A methionine at the start of a helix, just past a loop ending in cysteine and proline, marks this site on a UPF0033 domain-containing protein from Candidatus Glassbacteria. The binder is a nanobody, numbered sequentially. All structures and binding effects here are computed, not measured.

Target, possibly a single domain: MPDKHFIDLVGTACPMNFVRIKIALDKLGPGASLEVRLDGRGAAEEVTRSLEDQGYRVSRIREEMGAAEITVVKY

Starting nanobody: QVQLQESGGGLVQAGGSLRLSCAASGNTISNWAAGWYRQAPGKEREFVAGIDGSDTVYADSVKGRFTISRDNAKNTVYLQMNSLKPEDTAVYYCAAGPLGSSRAYWGQGTQVTVSS

Structure prediction before any mutation:
């Protein structure tokens, strides 16, 4: 059963938000997902590019009142 | 205003080692997250290594060869690069920022050139 985890990085600038996401992902097992809340679509798109460059899959970008959420799956 | 200054780059033969330093001035960065990024000619800047507290992370391409560390007494972040390959040739940039801050700081970059 996949584990589901969450990190809230509203207020944390790129590229430090990516460093913290990568640390969180390294602590998870294969198949786990991490939900990440970020400072909006721009930050979410930048983080997504960086994650995909590192071989992660990002399955969703959603916006909520000045924030954006993405789901990252560790394979 | 915080400034980050990289040093330690240079020309090295494949298989060699270099240690990069990122010295901070204007504030103490001991509680900050920090990272190293690199950019080869014609390519986008890519993540190399990051550190936050006692946690370290690496790009797959450098795991086992590079080590990020910090010395809080010297207000400095390091990247030890061993077993260097021509593919590691790039300008290396240090970045750091306090937790929960919308501010991030970058150094000016230091060139690393690995000859075959």
């Amino acid at each position: 059963m996949p584990d589901k985890h969450f990190i809230d990085l509203v207020g944390t600038a790129c590229p430090m938000n990516f460093v913290r996401i990568k640390i969180a992902l390294d602590k998870l097992g294969p198949g786990a997902s991490l939900e990440v809340r970020l400072d909006g679509r721009g930050a979410a798109e930048e983080v997504t590019r960086s994650l995909e460059d590192q071989g992660y899959r990002v399955s969703r970008i959603r916006e909520e009142m000045g924030a954006a959420e993405i789901t990252v799956v560790k394979y | 205003q915080v400034q980050l200054q990289e040093s330690g780059g240079g020309l090295v033969q494949a298989g060699g080692s270099l240690r990069l330093s990122c010295a901070a001035s204007g504030n103490t960065i001991s509680n900050w997250a920090a990272g190293w990024y690199r950019q080869a000619p014609g390519k986008e800047r890519e993540f190399v290594a990051g550190i936050d507290g006692s946690d370290t992370v690496y790009a797959d391409s450098v795991k086992g060869r590079f080590t990020i560390s910090r010395d809080n007494a010297k207000n400095t972040v390091y990247l030890q690069m061993n077993s260097l390959k021509p593919e590691d040739t790039a300008v290396y940039y240090c970045a750091a920022g306090p937790l929960g801050s919308s501010r991030a700081y970058w150094g000016q970059g230091t060139q690393v050139t690995v000859s075959s």

Each mutant carries substitutions in the nanobody and is compared with the current lead, initially the starting design.

## Mutant 1

Q: With aspartate 52 to asparagine and glycine 97 to arginine, is predicted binding tighter or looser?

A: Much looser, with no reliable pose. In CDR2, Asp52 forms a salt bridge with target Arg20, which neutral asparagine cannot keep. In CDR3, Gly97 grazes target Met16, where arginine may not fit. Either could be responsible.

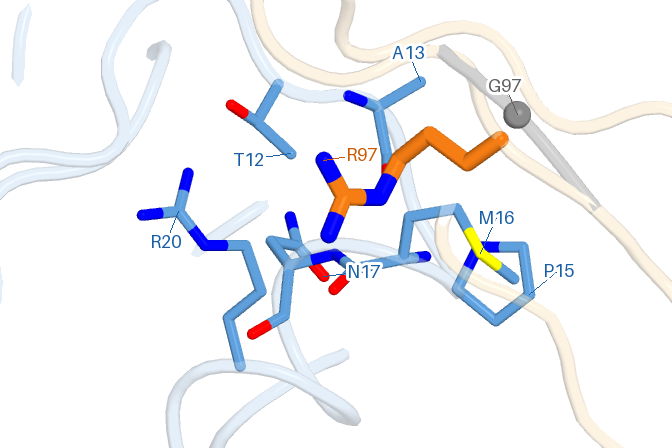
Glycine 97 to arginine, overlaid on the earlier pose, with the old residue gray, the new orange, and target residues including Met16 and Arg20 blue. Each close-up shows one of several predicted models, with close polar atoms joined by dashes; a bond that most other predictions lack is treated as absent in the text.

## Mutant 2

Q: What is the expected outcome of aspartate 55 to isoleucine with glycine 97 to methionine?

A: Probably greatly diminished binding, and the pose is uncertain. Isoleucine cannot reproduce the salt bridge from CDR2's Asp55 to target Lys27, and methionine may crowd position 97.

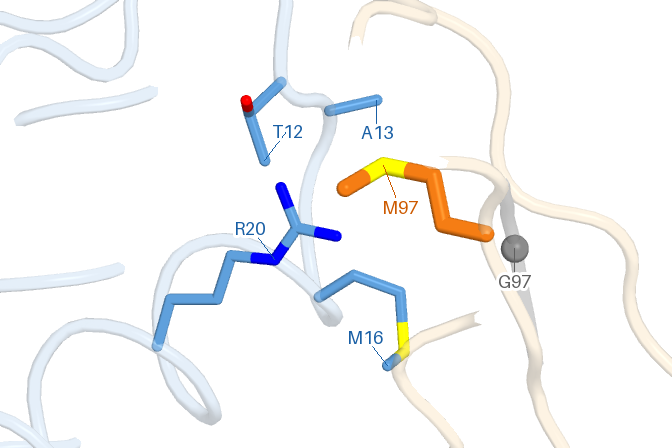
Glycine 97 to methionine near target Met16 and Arg20.

## Mutant 3

Q: Up, down or flat: where do glycine 50 to aspartate and serine 101 to glycine send predicted binding?

A: Far down, without a dependable pose. Aspartate brings charge to a CDR2 position that brushes hydrophobic target Val19. Glycine may loosen CDR3, where Ser101 makes backbone hydrogen bonds with target Gly11 and Ala13.

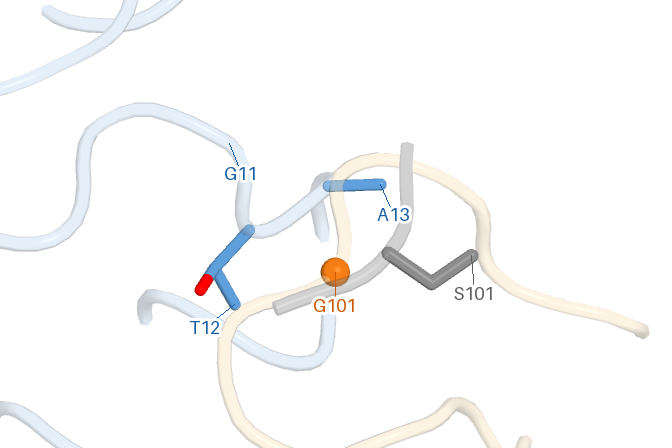
Serine 101 to glycine, overlaid on the earlier pose, beside target Gly11, Thr12 and Ala13.

## Mutant 4

Q: Does aspartate 55 to methionine tighten or loosen modelled binding?

A: It loosens it. Methionine still rests against target Ile23 and Lys27, but the salt bridge is gone, as is binder Phe47's contact with target Lys22. Hydrophobic packing apparently cannot replace the charge pair.

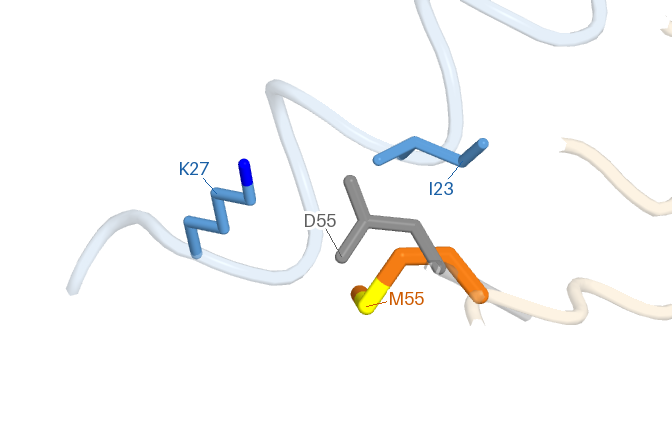
Aspartate 55 to methionine beside target Ile23 and Lys27.

## Mutant 5

Q: What is expected from valine 57 to lysine with alanine 95 to methionine?

A: Probably much weaker binding, with no settled pose. CDR2's Val57 nestles against target Lys22, Ile23 and Asp26, and CDR3's Ala95 against target Pro15. Longer side chains may overfill either spot.

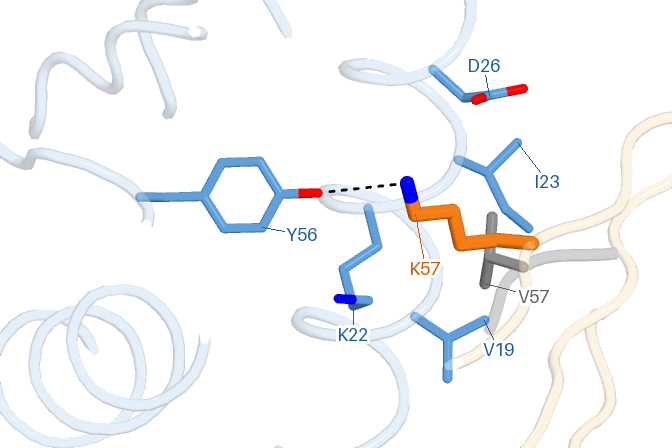
Valine 57 to lysine near target Lys22, Ile23 and Asp26.

## Mutant 6

Q: Is predicted binding up, down or flat with alanine 33 to tryptophan and alanine 104 to valine?

A: Sharply down, and the placement is unreliable. CDR1's Ala33 lies against target Met16, while CDR3's Ala104 skims target Ala13, Cys14 and Pro15. Tryptophan may be too bulky, though valine could also interfere.

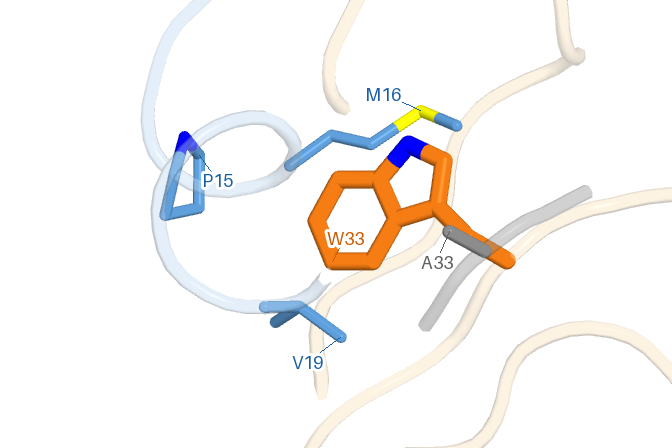
Alanine 33 to tryptophan near target Pro15, Met16 and Val19.

## Mutant 7

Q: Do valine 57 to asparagine and alanine 96 to tyrosine give a tighter or looser predicted hold?

A: Far looser, with no trustworthy pose. Polar asparagine may suit target Ile23 poorly, and tyrosine adds a large ring where CDR3's Ala96 only brushes target Met16.

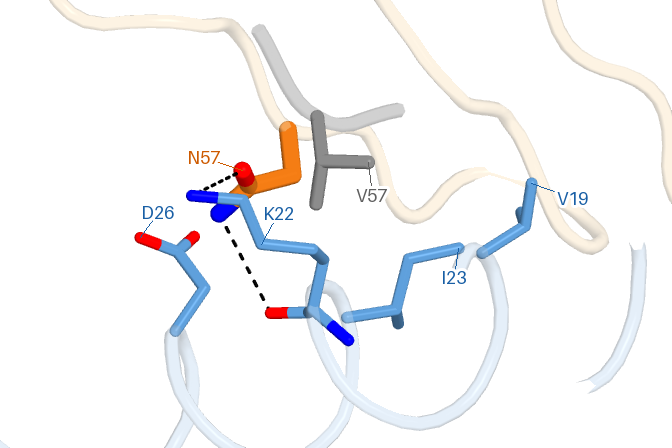
Valine 57 to asparagine near target Lys22, Ile23 and Asp26.

## Mutant 8

Q: What outcome is expected for alanine 33 to isoleucine with serine 101 to arginine?

A: Probably improved binding, and this becomes the current lead. Ile33 reaches beyond target Met16 to Val19 and Arg20, plausibly filling hydrophobic space. Arg101 keeps the backbone bond to target Gly11 but not Ala13. Binder Phe47 loses target Lys22, and binder Ser102 loses its bond to Gly11. Neither substitution can take sole credit.

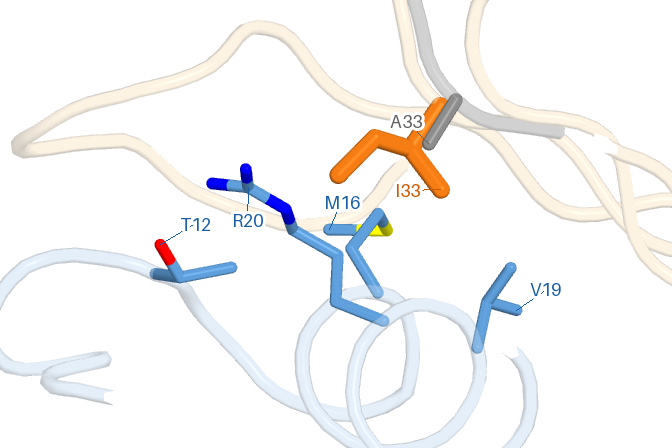
Alanine 33 to isoleucine beside target Met16, Val19 and Arg20.

## Mutant 9

Q: Does proline 98 to glutamate move predicted binding up, down or neither?

A: Up, so it joins the current lead. Pro98 has no steady contact, and glutamate merely grazes target Thr12. Its CDR3 neighbors gain more: Leu99 meets target Arg20, and the backbones of Gly100 and Arg101 bond to target Thr12 and Ala13, respectively. Removing the rigid proline may let the loop settle.

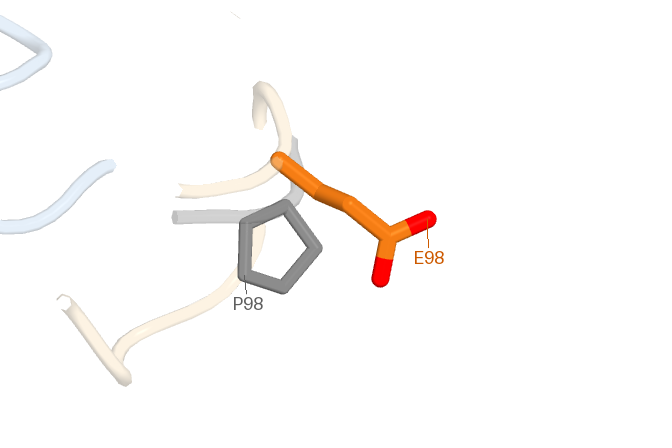
Proline 98 to glutamate, with no target residue close enough to draw.

## Mutant 10

Q: Is glycine 50 to glutamate predicted to bind more tightly or more loosely?

A: Much more loosely, and no convincing pose emerges. This substitution stands alone, which suggests that the space beside target Val19 cannot accept its bulk, its charge or both.

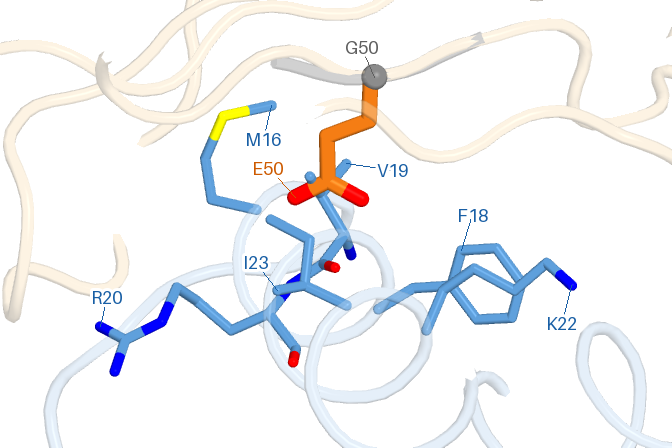
Glycine 50 to glutamate, overlaid on the earlier pose, near target Phe18, Val19 and Lys22.

## Mutant 11

Q: What is the expected result of glycine 100 to asparagine with arginine 101 to isoleucine?

A: Probably unchanged binding, so the current lead stays. Asn100 keeps the backbone bond to target Thr12, and Ile101 keeps the one to target Gly11 while losing Ala13. Main-chain bonding may explain this tolerance of different side chains.

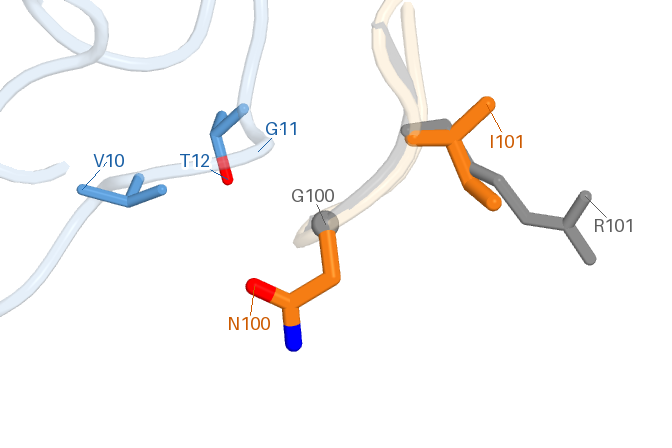
Glycine 100 to asparagine and arginine 101 to isoleucine near target Val10, Gly11 and Thr12.

## Mutant 12

Q: Up, down or flat: what is predicted for glycine 50 to arginine with arginine 101 to glutamine?

A: Steeply down, with the pose in doubt. A positive charge at 50 fares like the negative ones, hinting at crowding near target Val19. Glutamine may also disturb the backbone pairing with target Gly11 and Ala13.

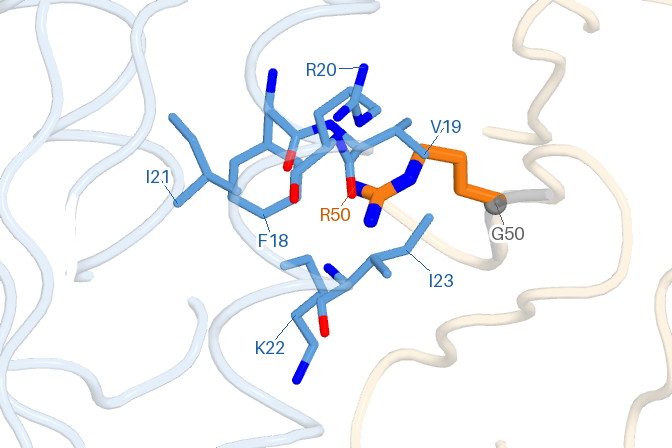
Glycine 50 to arginine, overlaid on the earlier pose, near target Val19, Lys22 and Ile23.

## Mutant 13

Q: With glycine 100 to asparagine and serine 102 to arginine, is modelled binding tighter or looser?

A: Tighter, and both pass into the current lead. Asn100 preserves the backbone bond to target Thr12. Ser102, which has recovered its backbone bond to target Gly11, gives way to an arginine that lies against Gly11 and forms a salt bridge with target Asp39. That bridge is a plausible cause, though arginine is not tested alone.

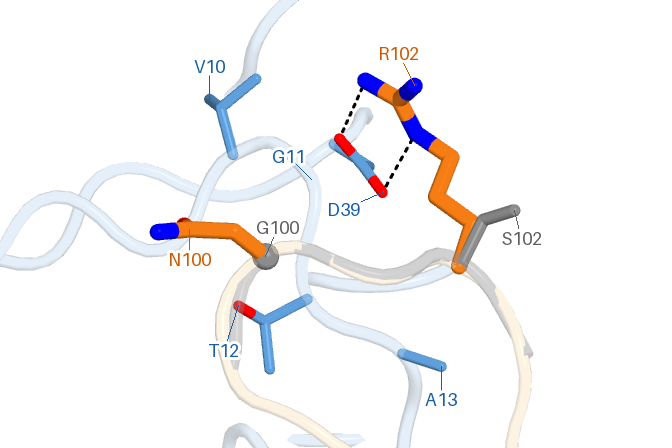
Serine 102 to arginine and glycine 100 to asparagine near target Gly11, Thr12 and Asp39.

## Mutant 14

Q: What is the expected effect of valine 57 to glutamate?

A: Probably greatly diminished binding. Glutamate keeps valine's neighbors and adds a salt bridge with target Lys22, but sits close to negatively charged target Asp26. Repulsion and a poorer match to hydrophobic target Ile23 may outweigh the bridge.

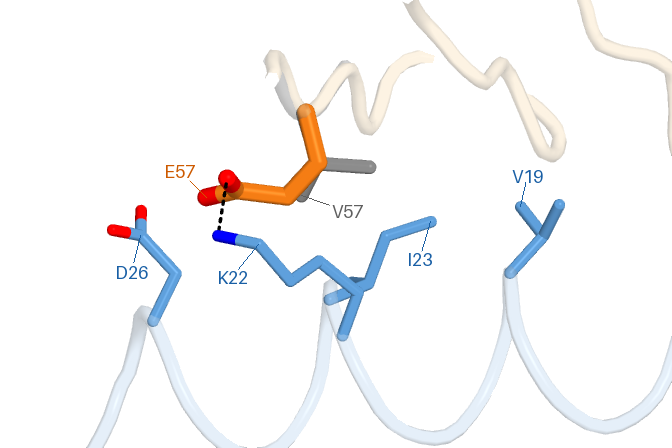
Valine 57 to glutamate beside target Lys22, Ile23 and Asp26.

## Mutant 15

Q: Do glycine 50 to lysine and tyrosine 58 to glycine leave predicted binding up, down or flat?

A: Far down, with no credible pose. Lysine again puts a long, charged chain near target Val19. Tyr58 only grazes target Lys22, but removing its ring could unsettle CDR2.

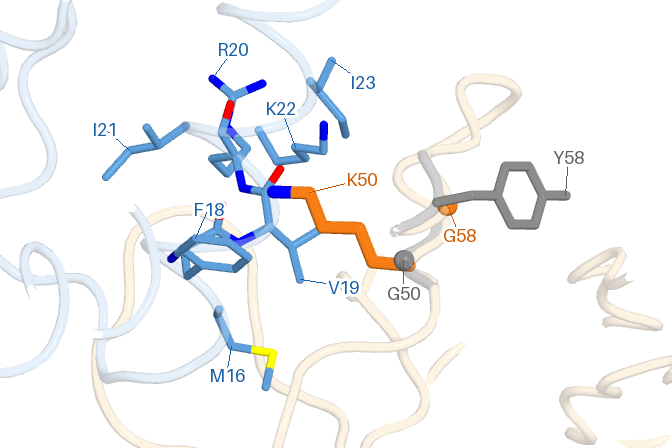
Glycine 50 to lysine and tyrosine 58 to glycine, overlaid on the earlier pose, near target Val19 and Lys22.

## Mutant 16

Q: Is the predicted hold tighter or looser with isoleucine 33 to alanine and arginine 101 to glutamine?

A: Much looser. Ala33 loses target Val19 and only skims Met16 and Arg20. Gln101 keeps target Gly11 but loses Ala13, and binder Leu99 and Asn100 both let go of target Thr12. Lost packing and a shifted loop may each contribute.

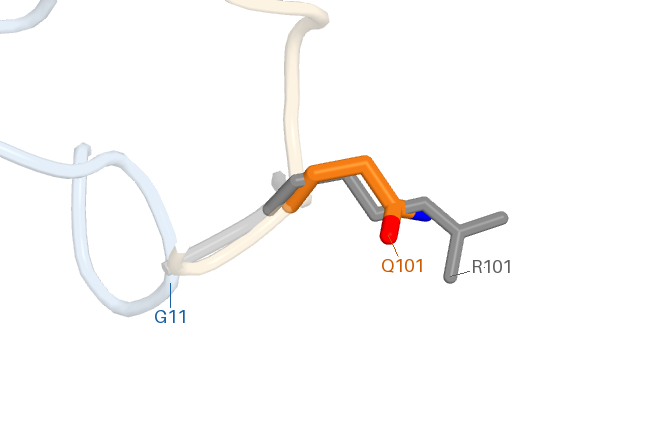
Arginine 101 to glutamine beside target Gly11.

## Mutant 17

Q: What is expected of asparagine 100 to glycine with arginine 101 to lysine?

A: Probably unchanged binding, and neither is kept. The backbone bonds to target Gly11, Thr12 and Ala13 all persist, suggesting that the asparagine side chain adds little.

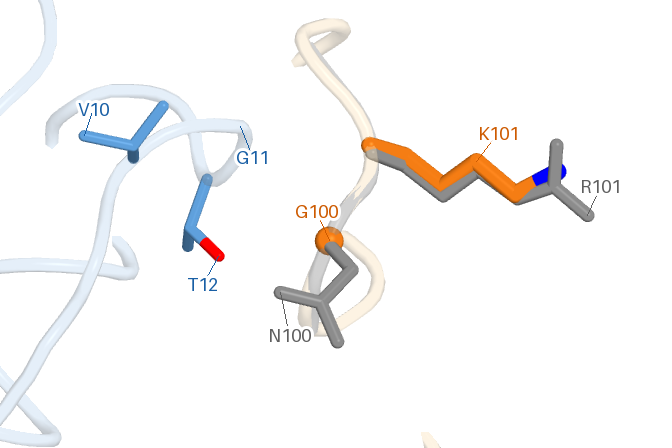
Asparagine 100 to glycine and arginine 101 to lysine near target Val10, Gly11 and Thr12.

## What the target wants

The best design is mutant 13, carrying Ile33, Glu98, Asn100, Arg101 and Arg102. It is predicted to bind far better than the start, with a confidently modelled interface.

Final nanobody: QVQLQESGGGLVQAGGSLRLSCAASGNTISNWIAGWYRQAPGKEREFVAGIDGSDTVYADSVKGRFTISRDNAKNTVYLQMNSLKPEDTAVYYCAAGELNRRRAYWGQGTQVTVSS

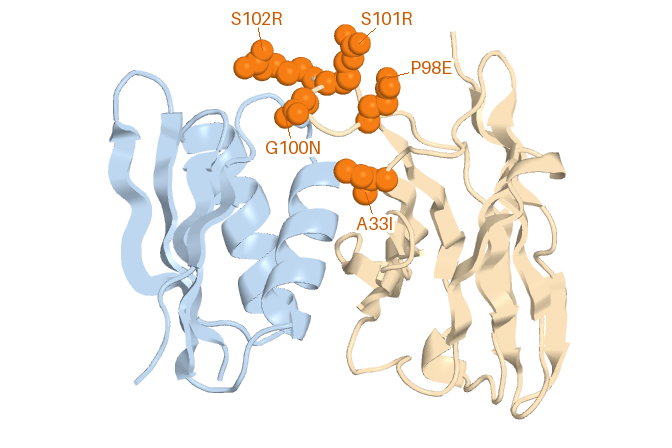
The final complex, with the target pale blue, the binder pale orange and the changed side chains as orange spheres.

Along the target's helix, the predictions favor a medium-sized hydrophobic residue at binder position 33 against Met16, Val19 and Arg20, and valine at 57 against Ile23. They favor keeping the binder's Asp52 and Asp55 opposite target Arg20 and Lys27, though only 55 is tested alone. Binder Tyr37, Ala95 and Trp106 surround target Pro15, while binder Phe47 covers target Phe18, Lys22 and Gln54.

At the target's loops, the predictions favor glutamate over proline at binder position 98, backbone bonds from 100 and 101 to target Gly11, Thr12 and Ala13, and arginine at 102 facing target Asp39.

They disfavor replacing binder Gly50 with a charged residue, putting an acid at 57, or trading the charge at 55 for hydrophobic packing. Larger residues at 95, 96, 97 and 104, and tryptophan at 33, also look risky, although that evidence comes only from paired substitutions.